Substitutions in a minibinder against sirohydrochlorin cobaltochelatase

The target is sirohydrochlorin cobaltochelatase from Planctomycetota.

Target sequence: MQSLPTGGESTAVLLIAHGSRRPEANADLLQIAEGLRVAGHAGPIACGYLELAEPDIPTAARSCLVPGINRLLMLPYFLSAGVHVSADLEEFRQQLSEEFPQVEFVLCPHLGLHPLMIQIVQDRLSEGLARV

Starting binder sequence: SMAEEAREYGRRYEEVVEKLGLDPDLYDRVMWQKEKVESGAPNSKYKLRVLKRLVREAEEKLREAEQ

Co-folded model of the target and the binder:
Amino acid sequence: MQSLPTGGESTAVLLIAHGSRRPEANADLLQIAEGLRVAGHAGPIACGYLELAEPDIPTAARSCLVPGINRLLMLPYFLSAGVHVSADLEEFRQQLSEEFPQVEFVLCPHLGLHPLMIQIVQDRLSEGLARV
Amino acid sequence: SMAEEAREYGRRYEEVVEKLGLDPDLYDRVMWQKEKVESGAPNSKYKLRVLKRLVREAEEKLREAEQ
Repeated sequence: MQSLPTGGESTAVLLIAHGSRRPEANADLLQIAEGLRVAGHAGPIACGYLELAEPDIPTAARSCLVPGINRLLMLPYFLSAGVHVSADLEEFRQQLSEEFPQVEFVLCPHLGLHPLMIQIVQDRLSEGLARV
Repeated sequence: SMAEEAREYGRRYEEVVEKLGLDPDLYDRVMWQKEKVESGAPNSKYKLRVLKRLVREAEEKLREAEQ
């Protein structure tokens, strides 16, 4: 029930992960994308990786900038983001903004300190206790 | 060229591996970046920057271990 606005059909979403040479690790991001579609996001959703997997971030961004898109929300799917990663993501945002001046590129906060993360942690701890 | 720089940094990294041993996660990252730059992949300027950072950090660890 917890559908929150993520923009309309004119807003694309780019989910970003670090990347792994293990394909199953990269597949988690695809499941998040599907979850957003089920939750009601109407625009395009793409997944991009910093390293070790394709597509990279600029390639993924371009793939979802179809006609009619005027905004791209970049969501780092990270529990934590170091100084270098944060700077690199902002640089990608700036470069893409220069390439597509008609599109608004927004770098969203990473997941790490979101209040709902505490509930997720509690659920995982409860699951662990239940195995005793 | 960027490809030549990538090969140079790859050789520098091999020396770190020979002396400190293999770190599998770091190795995967170094080789990914090197191979992408050598092949002329899109966004190679960024990839080369990351390659250089990884190798320099590994070399710093080698210098610390040798002290």

All structures and binding outcomes here are computed predictions, not measurements.

The first mutant changes Trp32 to Tyr and Pro42 to Gln in the starting binder, which serves as the parent. Trp32, in helix 2, packs against target Glu51 and Leu52, while loop residue Pro42 grazes target Asp56. The mutant is predicted to associate less readily than the parent. Tyr32 keeps both partners and Gln42 makes only glancing contacts, so the contacts do not explain the loss.

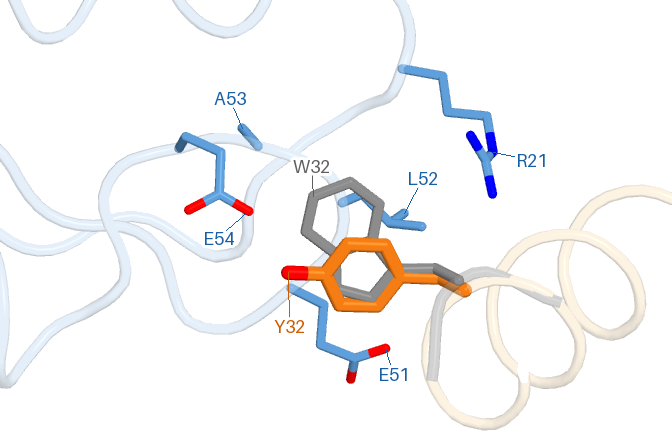
Trp32 to Tyr near target Glu51 and Leu52, with the old side chain gray, the new one orange and target residues blue. The close-ups each come from a single predicted structure, whose polar contacts are dashed; some don't hold up in repeat predictions, and the text doesn't count them.

Arg29 to Trp is paired with Arg49 to His. Arg29, in helix 2, forms a salt bridge with target Glu51, and Arg49, in helix 3, bridges to target Asp88 and Glu91. Against the parent, this mutant loses heavily on predicted affinity. No reliable pose emerges, possibly because both positive charges facing these acids are removed at once.

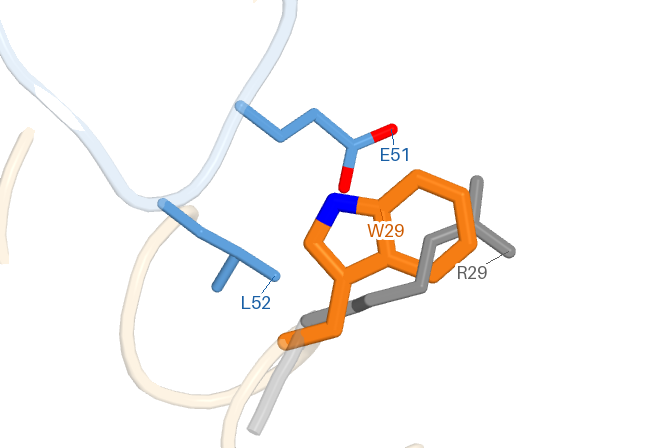
Arg29 to Trp, overlaid on the parent's pose, near target Glu51 and Leu52.

Trp32 to His alters only the ring lying against target Glu51 and Leu52. It badly hurts predicted binding. The complex cannot be modelled with confidence, and the smaller, more polar ring may cover this loop too poorly.

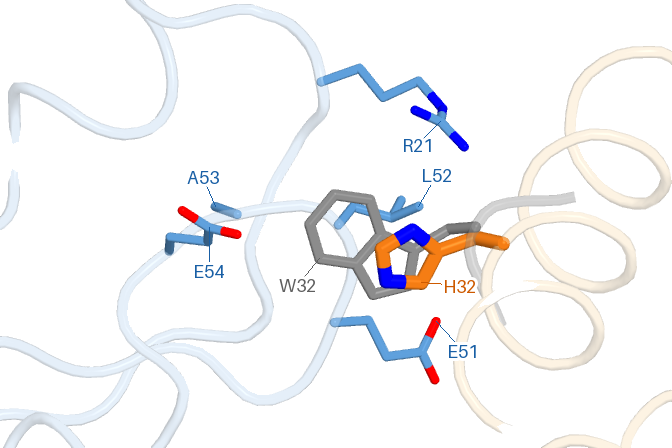
Trp32 to His near target Glu51 and Leu52.

Glu15 to Arg reverses a charge in helix 1 that has no lasting contact with the target. Given this substitution, the binder is expected to bind much as before. Trp32 gains packing against target Glu54, but Arg15 stays outside the interface, which probably explains the tolerance.

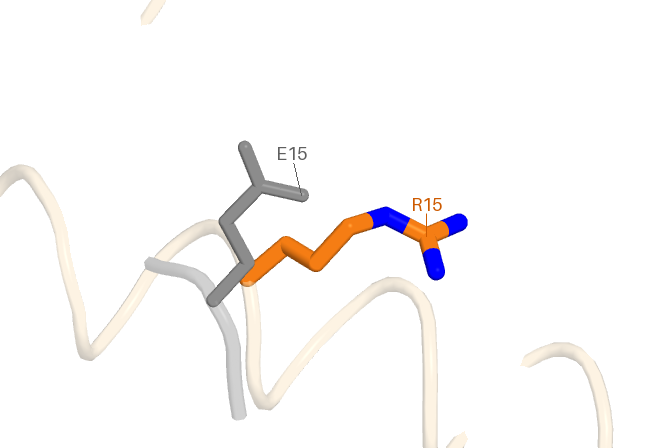
Glu15 to Arg, with no target residue near enough to draw.

Gln33 to Asn accompanies Arg49 to Ile. Gln33, in helix 2, only brushes target Glu51, whereas Arg49 pairs with target Asp88 and Glu91. The substitutions boost predicted affinity, and this mutant becomes the parent. In a shifted pose, Asn33 hydrogen-bonds to target Glu51, Ile49 packs against target Glu91 and Phe92, and binder Asn43 gains a hydrogen bond to target Asp56. Nonpolar packing may be worth more here than exposed salt bridges, although neither substitution is isolated.

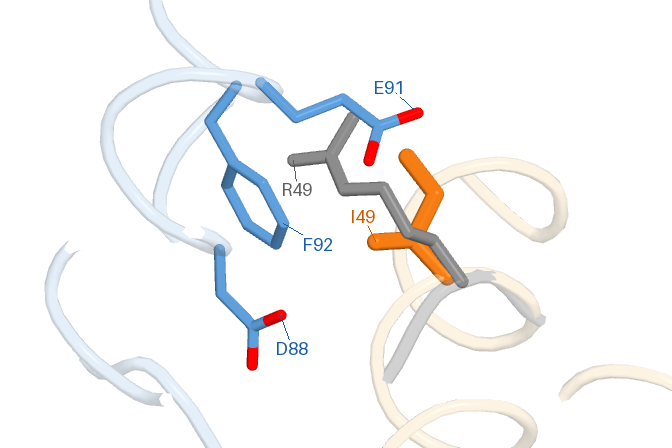
Arg49 to Ile near target Asp88, Glu91 and Phe92, with the old binder overlaid on the new pose.

Asn43 to Asp alters a loop residue that hydrogen-bonds to target Asp56, Thr59 and Arg62 and rests against target Pro58. Predicted binding is far weaker than that of the parent. No dependable pose is found. Aspartate cannot donate hydrogen bonds as the amide does, and its charge probably repels Asp56.

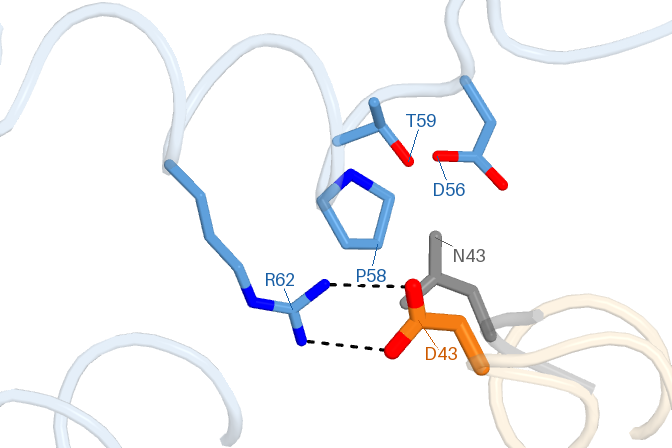
Asn43 to Asp near target Asp56, Pro58, Thr59 and Arg62.

Tyr46 to Phe and Arg53 to His both lie in helix 3. Tyr46 packs against target Pro58, Phe92 and Gln95, while Arg53 lies against target His84 and forms a salt bridge with target Asp88. The mutant is predicted to associate more readily and becomes the parent. Phe46 extends its packing to target Leu96, and His53 touches target Ala87 and hydrogen-bonds to Asp88. Losing the hydroxyl plausibly suits this largely hydrophobic patch, but the two effects are not separated.

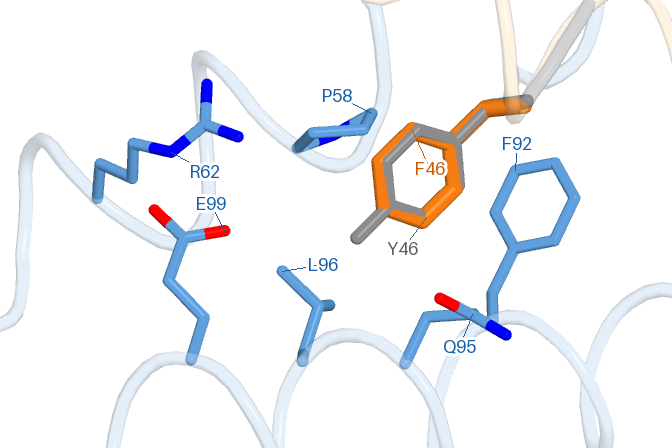
Tyr46 to Phe near target Pro58, Phe92, Gln95 and Leu96.

Asn43 to Asp is next combined with Val50 to Met. Asn43 bonds to target Asp56, Thr59 and Arg62, and Val50, in helix 3, packs against target Glu51 and Phe92. The mutant falls far behind the parent on predicted affinity. Asp43 trades its hydrogen bonds for a salt bridge with Arg62, while Met50 keeps both partners. Binder Trp32 loses its packing, and binder Asp28 loses its salt bridge to target Arg21. Given its earlier effect alone, Asp43 could account for the decline.

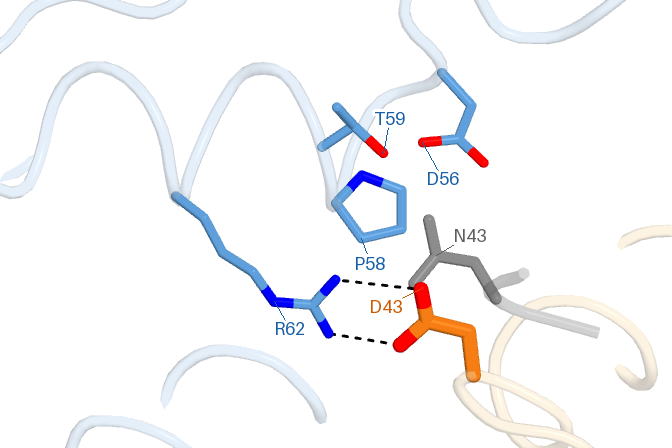
Asn43 to Asp near target Asp56, Thr59 and Arg62.

Asp28 to Ala and Arg29 to Lys change neighbors in helix 2 that form salt bridges with target Arg21 and Glu51, respectively. Together they severely hurt predicted binding. Lys29 keeps its bridge, but Ala28 only skims Arg21 and target Leu52, so the missing carboxylate is the likelier cause.

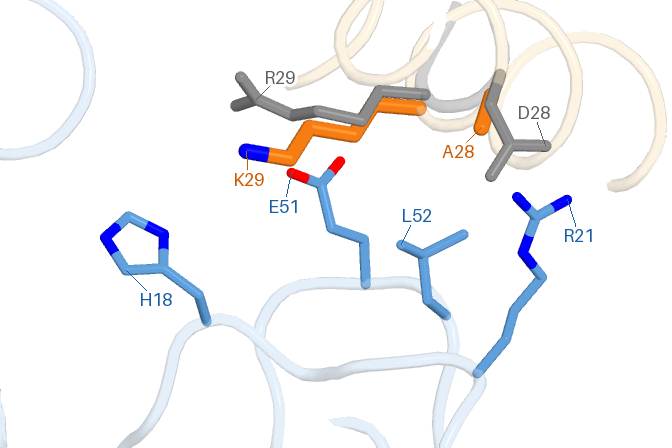
Asp28 to Ala and Arg29 to Lys near target Arg21, Glu51 and Leu52.

Trp32 to Tyr is now joined by Val50 to Met. Both original residues pack against target Glu51, with Trp32 also touching target Leu52 and Val50 touching target Phe92. With this pair, the binder is expected to bind far worse. No credible pose results. A smaller ring and a longer aliphatic chain may both fit poorly around Glu51, though either could be responsible.

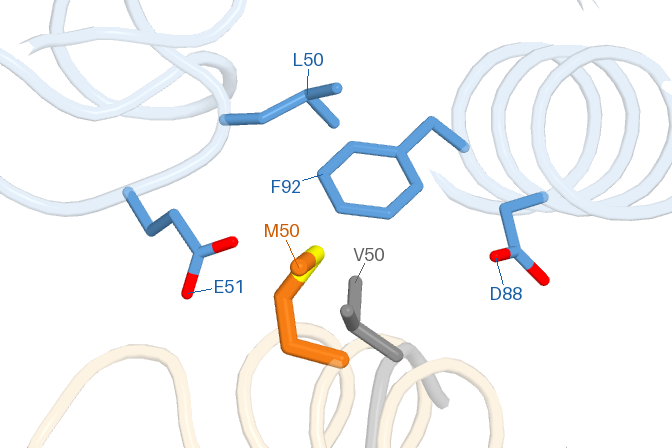
Val50 to Met near target Glu51 and Phe92.

His53 to Arg comes with Leu54 to Tyr in helix 3. His53 contacts target Ala87 and Asp88, and Leu54 scarcely reaches target Glu51. The substitutions greatly compromise predicted affinity. Arg53 forms a salt bridge with Asp88 and Tyr54 hydrogen-bonds to Glu51, but binder Val50 loses its packing on Glu51. The bulky tyrosine may crowd this spot, although the contacts do not clearly explain so large a loss.

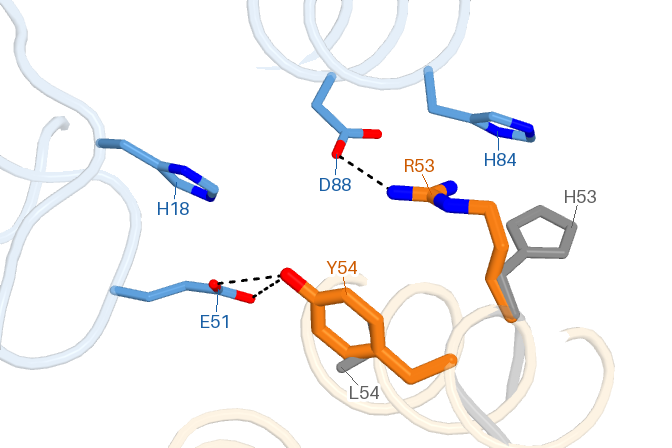
His53 to Arg and Leu54 to Tyr near target Glu51, His84 and Asp88, with the old binder overlaid on the new pose.

Leu54 to His alone replaces the same marginal contact with target Glu51. Predicted binding is stronger than that of the parent, and the substitution is carried forward. His54 packs against Glu51 and hydrogen-bonds to it, while binder Arg29 gains contacts with target Leu52 and the backbone of target Gly19. The tyrosine mutant makes these contacts too, so histidine's advantage may be that its smaller ring leaves the packing of Val50 intact.

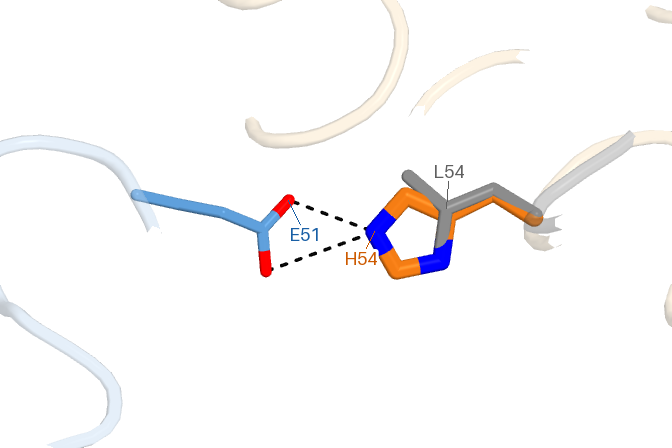
Leu54 to His beside target Glu51.

Ile49 to Glu changes a residue that now packs against target Asp88, Glu91 and Phe92. The mutant is predicted to associate less readily than the parent. Glu49 only grazes Asp88, and binder Phe46 loses contact with target Leu96. The two target acids probably repel the new carboxylate.

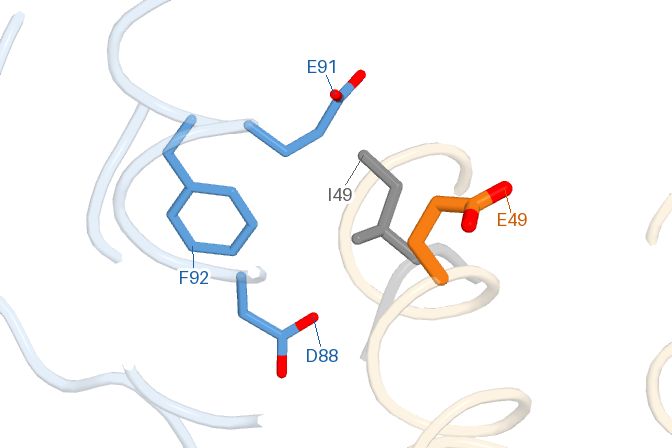
Ile49 to Glu near target Asp88, Glu91 and Phe92.

Asp28 to Arg is combined with Ile49 to Phe. Asp28 pairs with target Arg21, and Ile49 rests on target Asp88, Glu91 and Phe92. Against the parent, the mutant loses by a wide margin on predicted affinity. Arg28 places like charge beside Arg21, Phe49 misses Phe92, and binder Lys45 loses its hydrogen bond to target Gln95. Repulsion and poorer packing may both contribute.

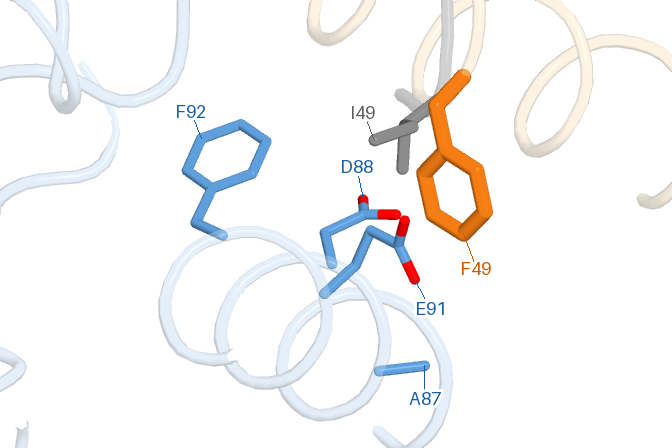
Ile49 to Phe near target Asp88, Glu91 and Phe92.

Lys45 to Leu accompanies His53 to Arg. These helix 3 residues hydrogen-bond to target Gln95 and Asp88, respectively. The pair leaves predicted binding essentially unchanged and is not retained. Leu45 packs against Gln95, while Arg53 bridges to Asp88 and touches target His84 and Val85, apparently an even exchange.

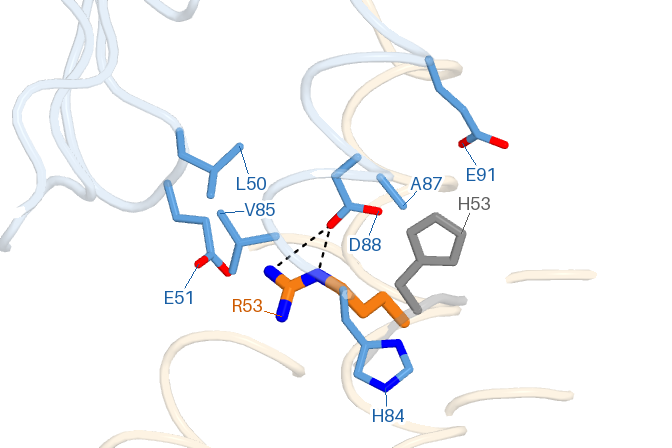
His53 to Arg near target His84, Val85 and Asp88.

His53 to Arg on its own replaces the ring touching target Ala87 and Asp88. Given this substitution, the binder is expected to bind about as well, and the parent stands. Arg53 again bridges to Asp88, which seems to accept either partner. This points, indirectly, to Phe46 for the earlier gain and Tyr54 for the earlier loss.

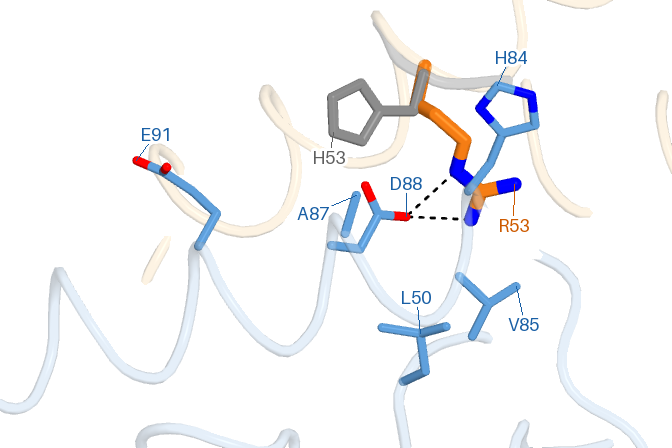
His53 to Arg near target His84, Ala87 and Asp88.

Asn33 to Gln is paired with Lys45 to Leu, replacing hydrogen-bond partners of target Glu51 and Gln95, respectively. The substitutions spare predicted affinity, and the parent is kept. Gln33 bonds to Glu51 and the backbone of target Leu50, Leu45 only brushes Gln95, and binder His54 loses its packing on Glu51. Either amide appears adequate, suggesting that Ile49 mattered more than Asn33 when they entered together.

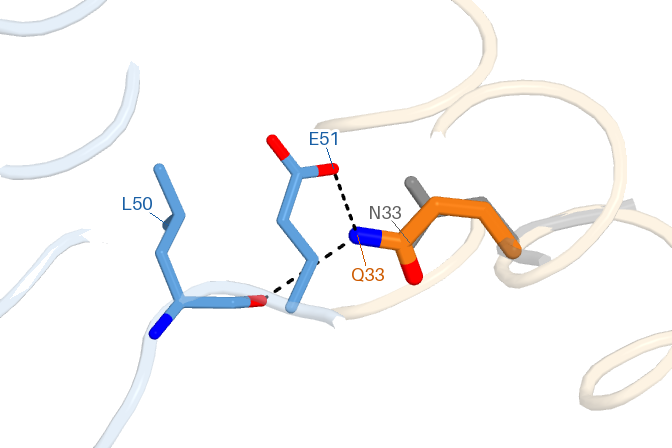
Asn33 to Gln near target Leu50 and Glu51.

The best design carries Gln33 to Asn, Tyr46 to Phe, Arg49 to Ile, Arg53 to His and Leu54 to His. It is predicted to bind far better than the starting binder, with a confidently modelled interface.

Final binder sequence: SMAEEAREYGRRYEEVVEKLGLDPDLYDRVMWNKEKVESGAPNSKFKLIVLKHHVREAEEKLREAEQ

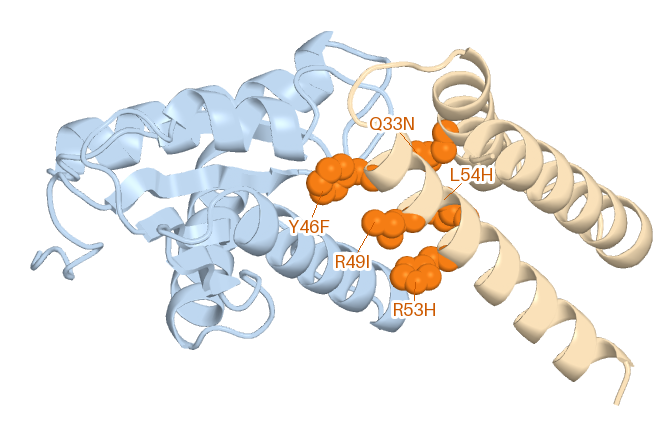
The final complex, with the target pale blue, the binder pale orange and side chains that differ from the start as orange spheres.

The predictions favor a binder that surrounds target Glu51 with Arg29, an amide at 33 and a compact hydrogen-bonding ring at 54, supported by packing from Trp32 and Val50. Around target Phe92 they favor hydrophobic side chains, namely Phe46 and Ile49. Target Arg21 is best met by an acid at binder position 28, and target Asp56, Thr59 and Arg62 by the neutral amide of Asn43. Binder Lys47 supplies a salt bridge to Asp56, though it is never varied. Position 53 accepts His or Arg opposite target Asp88, and positions 15 and 45 appear tolerant. The predictions disfavor acids at 43 or 49 and smaller rings at 32. Loss of the acid at 28, Trp29, His49, Phe49, Met50 and Tyr54 also warrant caution, although each appears only alongside another substitution.